The surface this binder covers is a mixed one. Greasy side chains sit along helices, with acidic and basic groups crowded around them, and a strongly charged strand runs along one edge. A good partner has to fill the greasy parts without setting like charges against each other. The target is a YlxR domain-containing protein from Campylobacterota, and the binder is an antibody Fv made of a VH and a VL.

Target sequence: MAKIINKPTRMCVVCRERSNQLSLLRLQCREGVLESHCGVGRSFYLCFNCIEHKKTPGLLARQCKSNALEMLKNRLKEIVVNDG

Starting design, VH and VL: VH: QVQLLESGGKLVKPGGSLRLSCAASGFTLSDYGMIWIRQAPGKGLEWISYIFGFIEAAIYADSLMGRFTISRDNAKNSLYLQMNSLRTEDTAVYYCARRNFDLDDSPYRRRNFLHWGQGTLVTVSS VL: DIVMTQSPLSLPVTPGEPASISCRSSQSLEASRGYKHLEWYLQKPGQSPQLLIYLASKRASGVPDRFSGSGSGTDFTLKISRVEAEDAGVYYCMQNHQPPLTFGGGTKVEIK

This is the structural model for those sequences.
Amino acid sequence: MAKIINKPTRMCVVCRERSNQLSLLRLQCREGVLESHCGVGRSFYLCFNCIEHKKTPGLLARQCKSNALEMLKNRLKEIVVNDG
Amino acid sequence: QVQLLESGGKLVKPGGSLRLSCAASGFTLSDYGMIWIRQAPGKGLEWISYIFGFIEAAIYADSLMGRFTISRDNAKNSLYLQMNSLRTEDTAVYYCARRNFDLDDSPYRRRNFLHWGQGTLVTVSS
Amino acid sequence: DIVMTQSPLSLPVTPGEPASISCRSSQSLEASRGYKHLEWYLQKPGQSPQLLIYLASKRASGVPDRFSGSGSGTDFTLKISRVEAEDAGVYYCMQNHQPPLTFGGGTKVEIK
Repeated sequence: MAKIINKPTRMCVVCRERSNQLSLLRLQCREGVLESHCGVGRSFYLCFNCIEHKKTPGLLARQCKSNALEMLKNRLKEIVVNDG
Repeated sequence: QVQLLESGGKLVKPGGSLRLSCAASGFTLSDYGMIWIRQAPGKGLEWISYIFGFIEAAIYADSLMGRFTISRDNAKNSLYLQMNSLRTEDTAVYYCARRNFDLDDSPYRRRNFLHWGQGTLVTVSS
Repeated sequence: DIVMTQSPLSLPVTPGEPASISCRSSQSLEASRGYKHLEWYLQKPGQSPQLLIYLASKRASGVPDRFSGSGSGTDFTLKISRVEAEDAGVYYCMQNHQPPLTFGGGTKVEIK
């Protein structure tokens, strides 16, 4: 019997590496505000290693169509604390 | 020039609490991810917790069951581990280490632990 | 959690001879761009762990070229081409692919 090895993978928006979905933060933007994905809207993913990457605020700004970098950073902190 | 110095390890009775400190010098602690790792006598290395640089979010090993809290004081350039409800199984040398993420052309994945402190011994015994 | 399994547990070696340590992970540590999130550390007696290898095959600064790492997927190897007395200690692999960060059980290298 063939072994089933298909596991969901997703791409980190920062490093563009594909990893097991369970190892990634699943995020969304709602009206320019970064949120944990709640089942509504398009999602994107961020790996553990890129949470503190210097390019991450800018890439979140692009995803959320927002130039409020400090707010995006604070929202990410809240998500990591609450989901971690 | 990067240096980490743990302190606060001592003998504590089961059920007690203890706060460990990790003093950093040669760098700004809040710019880097920081980790606590422990090693029970005669045993291997075990990850305890990690605090991210910049965002100060923290993650923990599930085996701690919420008994430990990592934090930092940017004014003192120091990292802390608050340990509550201590058990004899928590007896170990506790190390702090800094995440190396010096940015070169491969910053996406150059995440390792080059700088470690000397460790501080916590003994939990009646 | 990604379980890291090392072998052998103990490795007595005559100085000047090669040594090989195996590390196996319960899930692939390989990323799509070929990055392999596997590190090797050496803990000499009475010392803190020191980084030897990161990204499975890259030597940390100051690590002699007699140390080399290789592997892919779930199977990784640390090799020492000619063991020296100063290489004695416990070697750990660690995955830095996803939390929780997990270590292998260690391989004690002893000089005979």

Residues are numbered sequentially along each chain. On the target, Phe48, Ile51, Leu76, Val80 and Val81 supply the grease. Glu17 and Glu52 are acidic, while Arg16, Arg18, Lys54, Lys73 and Lys77 are basic. Every structure and every outcome here comes from a prediction model; nothing has been measured in an assay. For the starting design, the first parent, the model can't settle on how the binder sits, so its contacts are unknown.

Problem: What happens when a long, charged side chain in CDR-H3 becomes a greasy one? The edit is R109L in VH. What Arg109 touches in the parent can't be said.

Solution: Predicted affinity stays about level, and the parent is kept. Leu109 finds no lasting contact with the target, which may be why so large a change in chemistry counts for little.

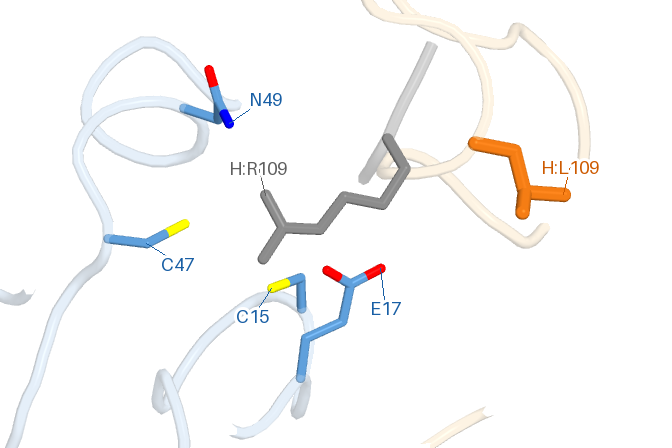
R109L in VH, old side chain in gray and new one in orange, with the target's Cys15, Glu17, Cys47 and Asn49 in blue. These views use one predicted model apiece and draw its polar contacts as dashes; some don't hold up in repeat predictions, and the text doesn't count them.

Problem: Can three changes spread over the VH loops do more? Y32L (CDR-H1), F52Y (CDR-H2) and R111V (CDR-H3) go in together, again with no reliable view of the old contacts.

Solution: Y32L/F52Y/R111V is predicted to bind about as well as the parent, which stays. The new side chains can't be placed with confidence either, so the contacts explain nothing here.

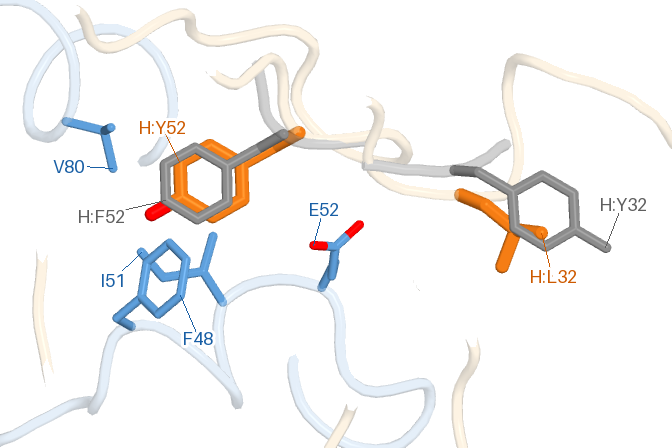
Y32L and F52Y in VH, near the target's Phe48, Ile51, Glu52 and Val80.

Problem: Does a negative charge in CDR-L1 help next to a basic strand? The edit is S32D in VL; where Ser32 sits in the parent is uncertain.

Solution: No real change is predicted, and the parent carries on. Asp32 does lie against the target's Arg18, with a hydrogen bond between the two backbones. Opposite charges should suit each other, but here that brings no visible advantage.

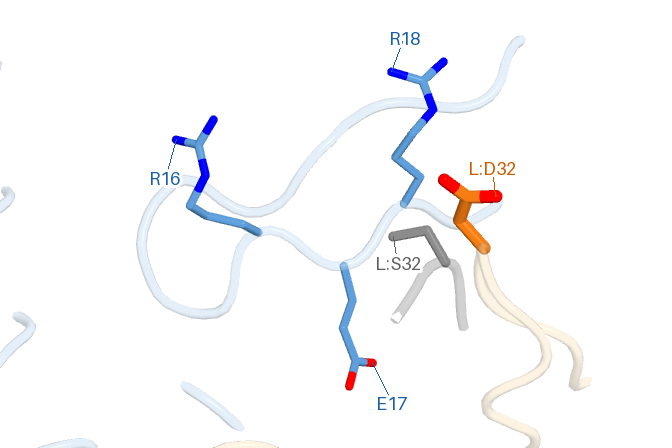
S32D in VL, beside the target's Arg16, Glu17 and Arg18.

Problem: How do a stiffer CDR-H2 and a more basic CDR-L3 fare? The step pairs A57P in VH with P99R in VL, and neither old residue has a dependable position.

Solution: A57P/P99R is expected to be a weaker binder, so the parent stands. The new residues are no better placed than the old, and the contacts can't say which edit matters.

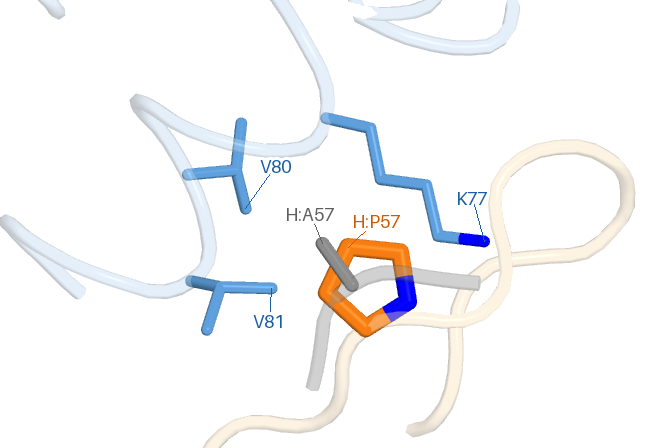
A57P in VH, near the target's Lys77, Val80 and Val81.

Problem: What if a rigid proline in CDR-H3 gives way to a flexible, positive lysine? The edit is P107K in VH, and Pro107 has no settled contacts to lose.

Solution: Predicted affinity barely moves, and the parent is unchanged. Lys107 has no trustworthy position, so there is no contact to reason from.

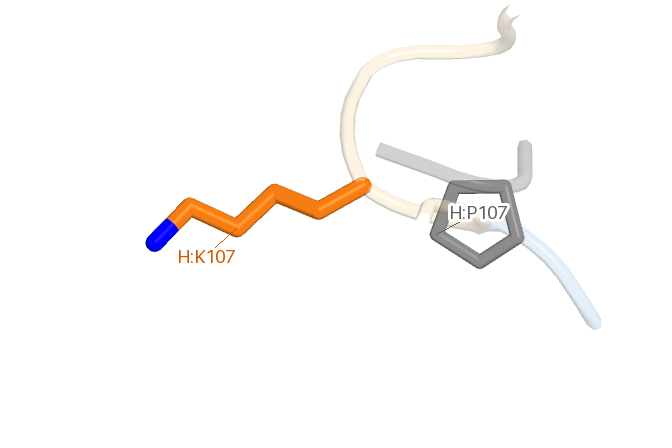
P107K in VH, with the parent laid onto the new pose and no target residue close enough to be drawn.

Problem: Can one basic residue replace another in CDR-H3 while a histidine in CDR-L1 becomes aromatic tyrosine? The edits are R99K in VH and H37Y in VL, both starting from unknown contacts.

Solution: R99K/H37Y brings a predicted gain and becomes the new parent. Lys99 now hydrogen-bonds to the target's Asn49 and forms a salt bridge with Glu52, while Tyr37 has no lasting contact yet. Lysine's charge suits Glu52, but the two edits arrive together, so the credit can't be divided.

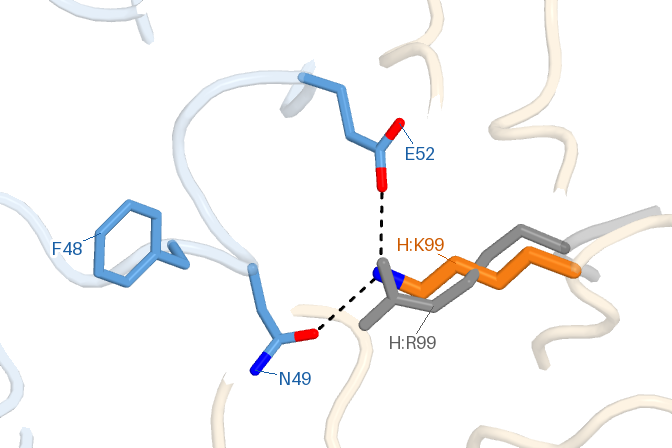
R99K in VH, near the target's Phe48, Asn49 and Glu52.

Problem: Is a polar side chain the right choice in CDR-L3? The edit is N96I in VL, where Asn96 makes no lasting contact.

Solution: A large predicted gain follows, and N96I joins the parent. Ile96 itself only grazes the target's Phe48 and Asn49, but the whole binder shifts. VH Ile55 now meets Val80, and VH Phe101 meets Asn49 and His53, while the Lys99 salt bridge to Glu52 is lost. The benefit probably comes through the new pose more than through Ile96's own touch.

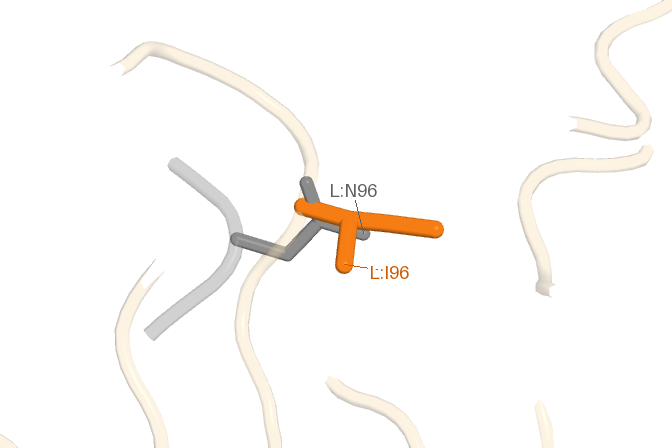
N96I in VL, with no target residue close enough to be drawn.

Problem: Would more negative charge in CDR-L1 suit the basic strand now? S32D and Y35E go into VL. Ser32 hydrogen-bonds to the backbone of the target's Arg18, and Tyr35 brushes Glu17.

Solution: S32D/Y35E is predicted to bind far more weakly, and the parent holds. Asp32 keeps the Arg18 contacts, but Glu35 sits close to Glu17, and contacts from VL Tyr37 and His97 disappear. Repulsion between the two glutamates is a likely part of the cause.

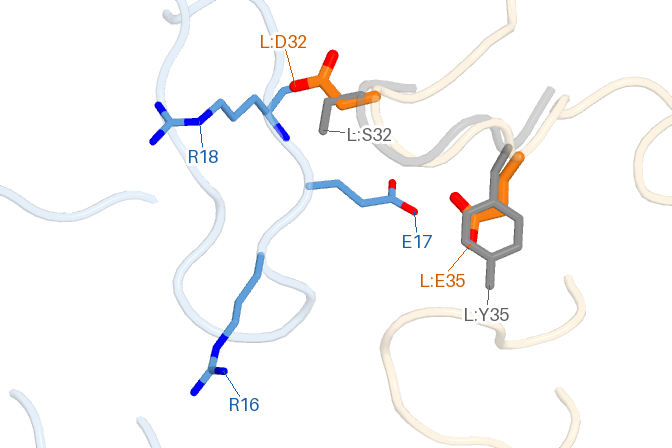
S32D and Y35E in VL, beside the target's Arg16, Glu17 and Arg18.

Problem: How much does a large aromatic in CDR-H2 contribute? VH takes F52A, E56G and P107N. Phe52 lies against the target's Phe48, Ile51, Glu52 and Val80; Glu56 grazes Lys77; Pro107 touches nothing lasting.

Solution: Predicted affinity falls steeply, and the edits are dropped. Ala52 keeps only faint contact with Ile51 and Glu52, while positions 56 and 107 interact much as before. Lost greasy surface at 52 is the likeliest reason, though the step doesn't isolate it.

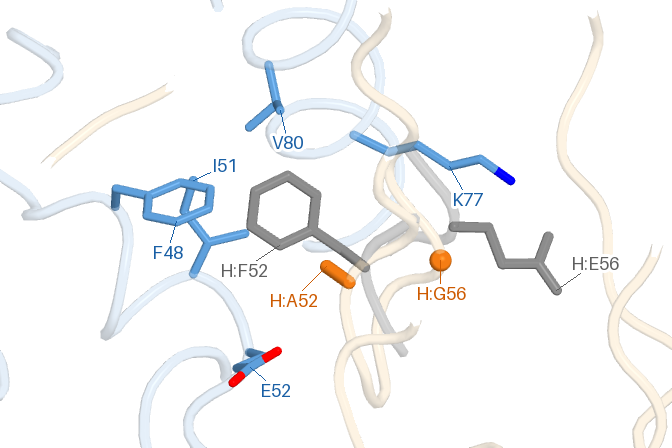
F52A and E56G in VH, near the target's Phe48, Ile51, Glu52, Lys77 and Val80.

Problem: What if F52A in VH is paired with a positive charge in CDR-L1, S32R in VL? Phe52 still covers its greasy pocket, and Ser32 still bonds to Arg18's backbone.

Solution: F52A/S32R is expected to be a much weaker binder, and the parent remains. Ala52 again leaves most of the pocket uncovered, and Arg32 sits near Arg18, like charge against like. Either could hurt, and the pairing hides their shares.

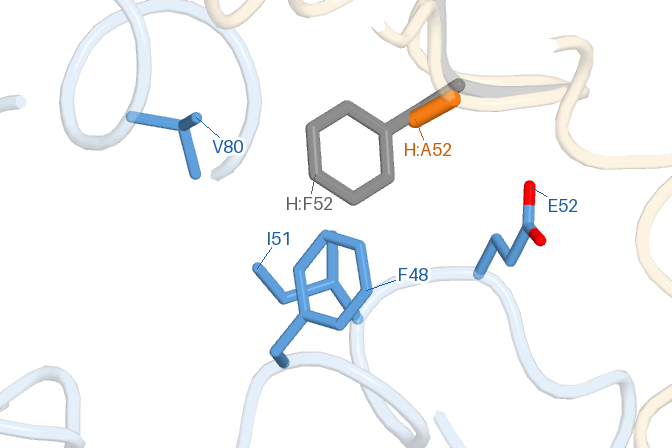
F52A in VH, near the target's Phe48, Ile51, Glu52 and Val80.

Problem: Can three loops change at once? G33S and L103P go into VH, and P99I into VL. Gly33's backbone hydrogen-bonds to Glu52, Leu103 rests on Val14, Cys15 and His53, and Pro99 covers Phe48.

Solution: A large predicted loss, so the parent survives. Ser33 still bonds to Glu52 and Ile99 still covers Phe48, but Pro103 touches nothing lasting, and VH Phe101 loses Asn49 and His53. The emptied spot at 103 is the plainest suspect.

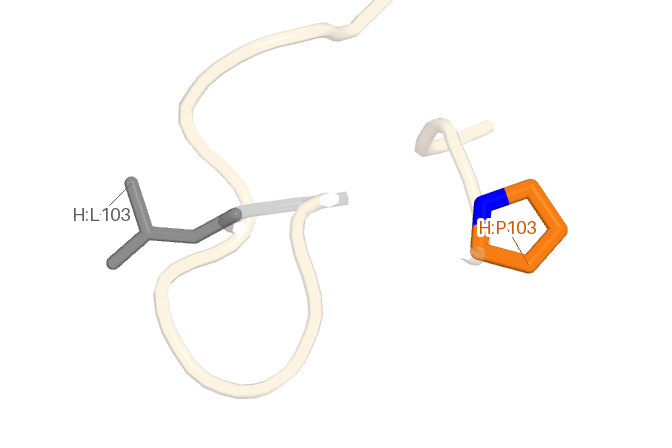
L103P in VH, with the parent laid onto the new pose and no target residue close enough to be drawn.

Problem: Arg111 in CDR-H3 has no steady partner, so is it spare? The edit is R111V in VH, alone this time.

Solution: Predicted affinity falls, and Arg111 stays in the parent. Val111 does gain contact with Asn49, and Lys99 regains its salt bridge to Glu52. However, VH Arg110 loses its salt bridge to Glu17, and VL His97 its hydrogen bond to Asn49. The cost seems to lie in those neighbors.

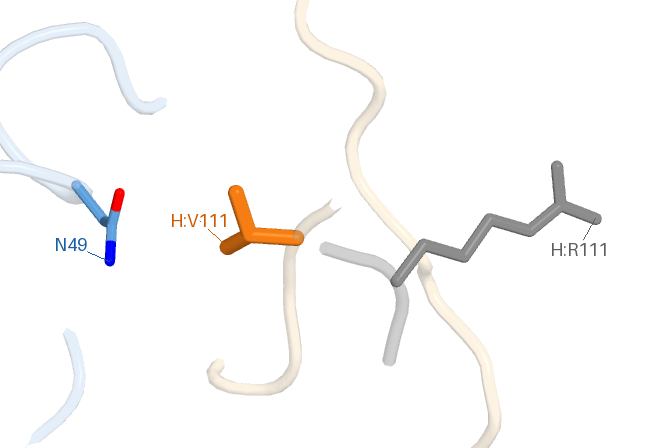
R111V in VH, beside the target's Asn49.

Problem: How particular is the tip of CDR-H2? VH takes G53D and I55L. Gly53's backbone bonds to Glu52, and Ile55 nestles among Ile51, Leu76, Lys77 and Val80.

Solution: G53D/I55L is predicted to bind far more weakly, leaving the parent as it was. The model no longer places either residue reliably. An acidic Asp53 beside Glu52 would be unwelcome, which may contribute; the part played by I55L is unclear.

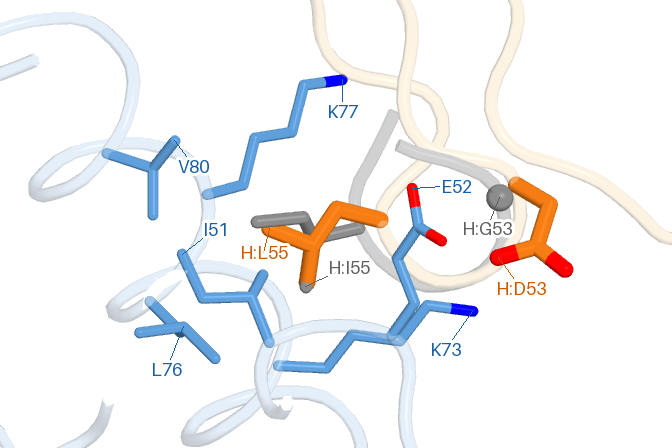
G53D and I55L in VH, near the target's Ile51, Glu52, Lys73, Leu76, Lys77 and Val80.

Problem: Can small polar residues serve near Glu52? The edits are G33S and Y50N in VH. Gly33 bonds to Glu52 through its backbone, while Tyr50 covers Phe48 and hydrogen-bonds to Glu52.

Solution: A predicted loss, and the parent stays. Ser33 adds a side-chain bond to Glu52, but Asn50 reaches nothing lasting, and Phe52 lets go of Phe48 and Glu52. Losing tyrosine's aromatic bulk probably outweighs the extra bond.

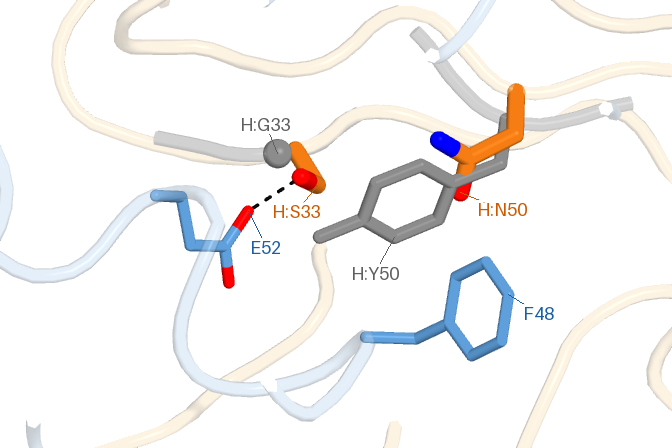
G33S and Y50N in VH, near the target's Phe48 and Glu52.

Problem: What do three small adjustments to CDR-H2 do? VH takes G53A, E56G and A58T. Gly53 has its backbone bond to Glu52, Glu56 merely grazes Lys77, and Ala58 has no lasting contact.

Solution: G53A/E56G/A58T is predicted to bind more tightly and becomes the parent. Ala53 keeps the backbone bond and adds side-chain contact with Glu52, Gly56 still grazes Lys77, and Thr58 lightly meets Val81. A small uncharged residue at 53 seems to fit, but the three edits can't be separated.

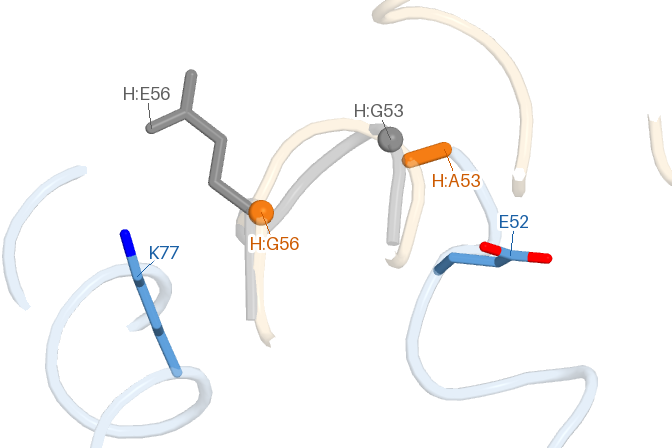
G53A and E56G in VH, near the target's Glu52 and Lys77.

Problem: Does CDR-H3 need its two greasy anchors? F101L and L103S change both in VH. Phe101 lies on Asn49 and His53, Leu103 on Cys15 and His53.

Solution: F101L/L103S is expected to be a weaker binder, and the parent continues. Leu101 moves over to Glu52, and Ser103 holds nothing. Lys99 regains its salt bridge to Glu52, yet Arg110 loses the one to Glu17. Less greasy surface is a fair inference for the loss.

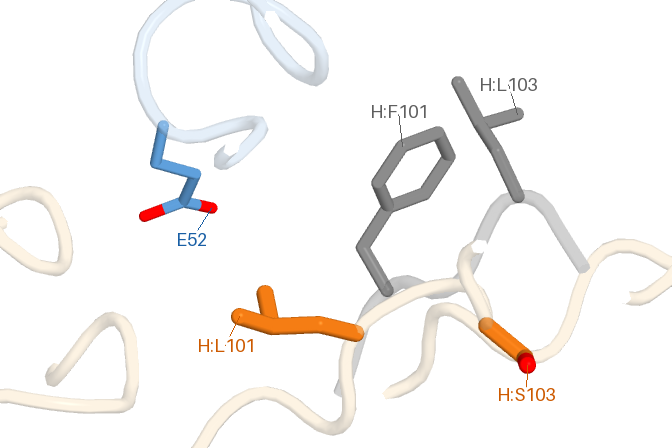
F101L and L103S in VH, with the parent laid onto the new pose, near the target's Glu52.

Problem: Could a longer polar side chain do at 103? VH takes L103Q with Y32D. Leu103 sits on Cys15 and His53, and Tyr32 has no steady contact.

Solution: Predicted affinity drops, so neither edit is kept. Gln103 only skims His53, and Asp32 touches nothing lasting. Polar glutamine looks a poor stand-in for leucine, although Y32D may share the blame.

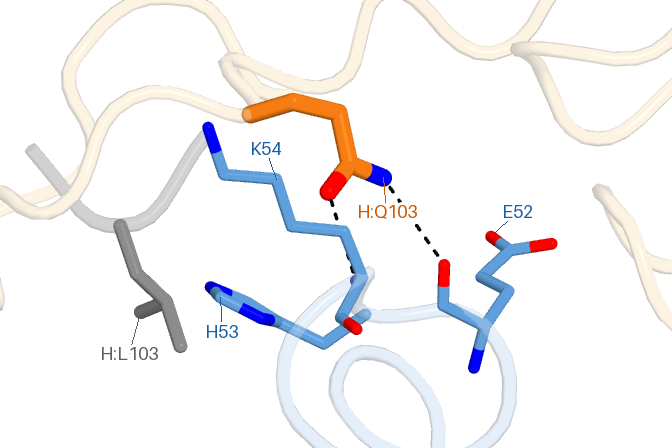
L103Q in VH, with the parent laid onto the new pose, near the target's Glu52, His53 and Lys54.

Problem: Will a greasy but non-aromatic residue do at 52, with prolines placed in two other loops? The edits are G33P and F52L in VH and Y37P in VL. Gly33 grazes Glu52, Phe52 fills its pocket, and Tyr37 now hydrogen-bonds to Glu17.

Solution: A large predicted loss, and the parent is retained. Leu52 keeps Phe48, Ile51 and Glu52 but not Val80, Pro37 loses Glu17, and the binder shifts, costing Tyr50 its hold on Glu52. Proline can't replace tyrosine's polar group, one likely factor among three edits.

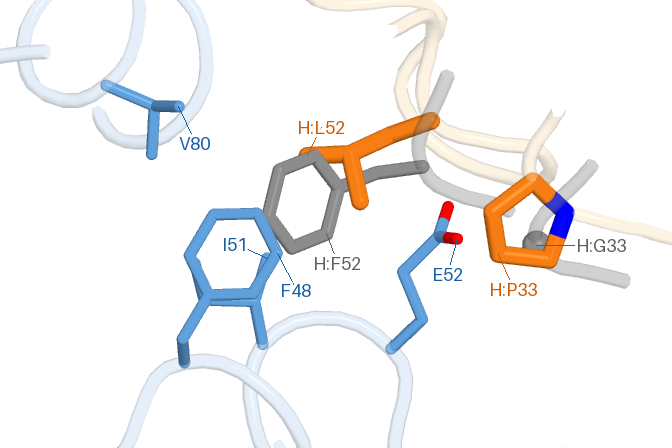
G33P and F52L in VH, near the target's Phe48, Ile51, Glu52 and Val80.

The overall best is therefore the parent formed by G53A/E56G/A58T, which also carries R99K, H37Y and N96I. It is predicted to bind far more tightly than the starting design, in a pose the model now holds with confidence.

Final design, VH and VL: VH: QVQLLESGGKLVKPGGSLRLSCAASGFTLSDYGMIWIRQAPGKGLEWISYIFAFIGATIYADSLMGRFTISRDNAKNSLYLQMNSLRTEDTAVYYCARKNFDLDDSPYRRRNFLHWGQGTLVTVSS VL: DIVMTQSPLSLPVTPGEPASISCRSSQSLEASRGYKYLEWYLQKPGQSPQLLIYLASKRASGVPDRFSGSGSGTDFTLKISRVEAEDAGVYYCMQIHQPPLTFGGGTKVEIK

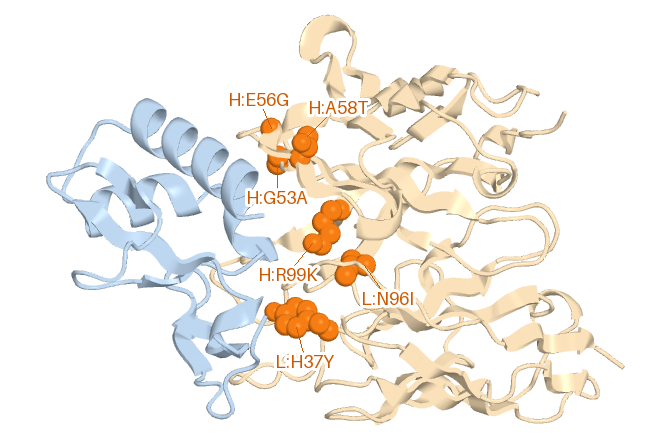
The whole final complex, target in pale blue and binder in pale orange, with side chains that differ from the start as orange spheres.

What the predictions favor for this target is a greasy, partly aromatic center with well-matched charges around it. In VH, position 52 favors phenylalanine: alanine and leucine both appear only in steps with large losses, though always with other edits. Tyrosine at 50 suits Phe48 and Glu52 together. Position 103 favors leucine, since proline, serine and glutamine all accompany losses, and Phe101 and Ile55 look worth keeping on thinner evidence. Position 53 favors something small and uncharged.

At the edge, VH Arg110 and VL Tyr37 both engage Glu17, and VL Ser32 holds Arg18's backbone. In VL, isoleucine at 96 has the clearest support, having been tested alone. Avoid acids near Glu17 or Glu52 and bases near Arg18. And don't judge a design by one salt bridge: Lys99 regains its link to Glu52 in several steps that are still predicted to lose.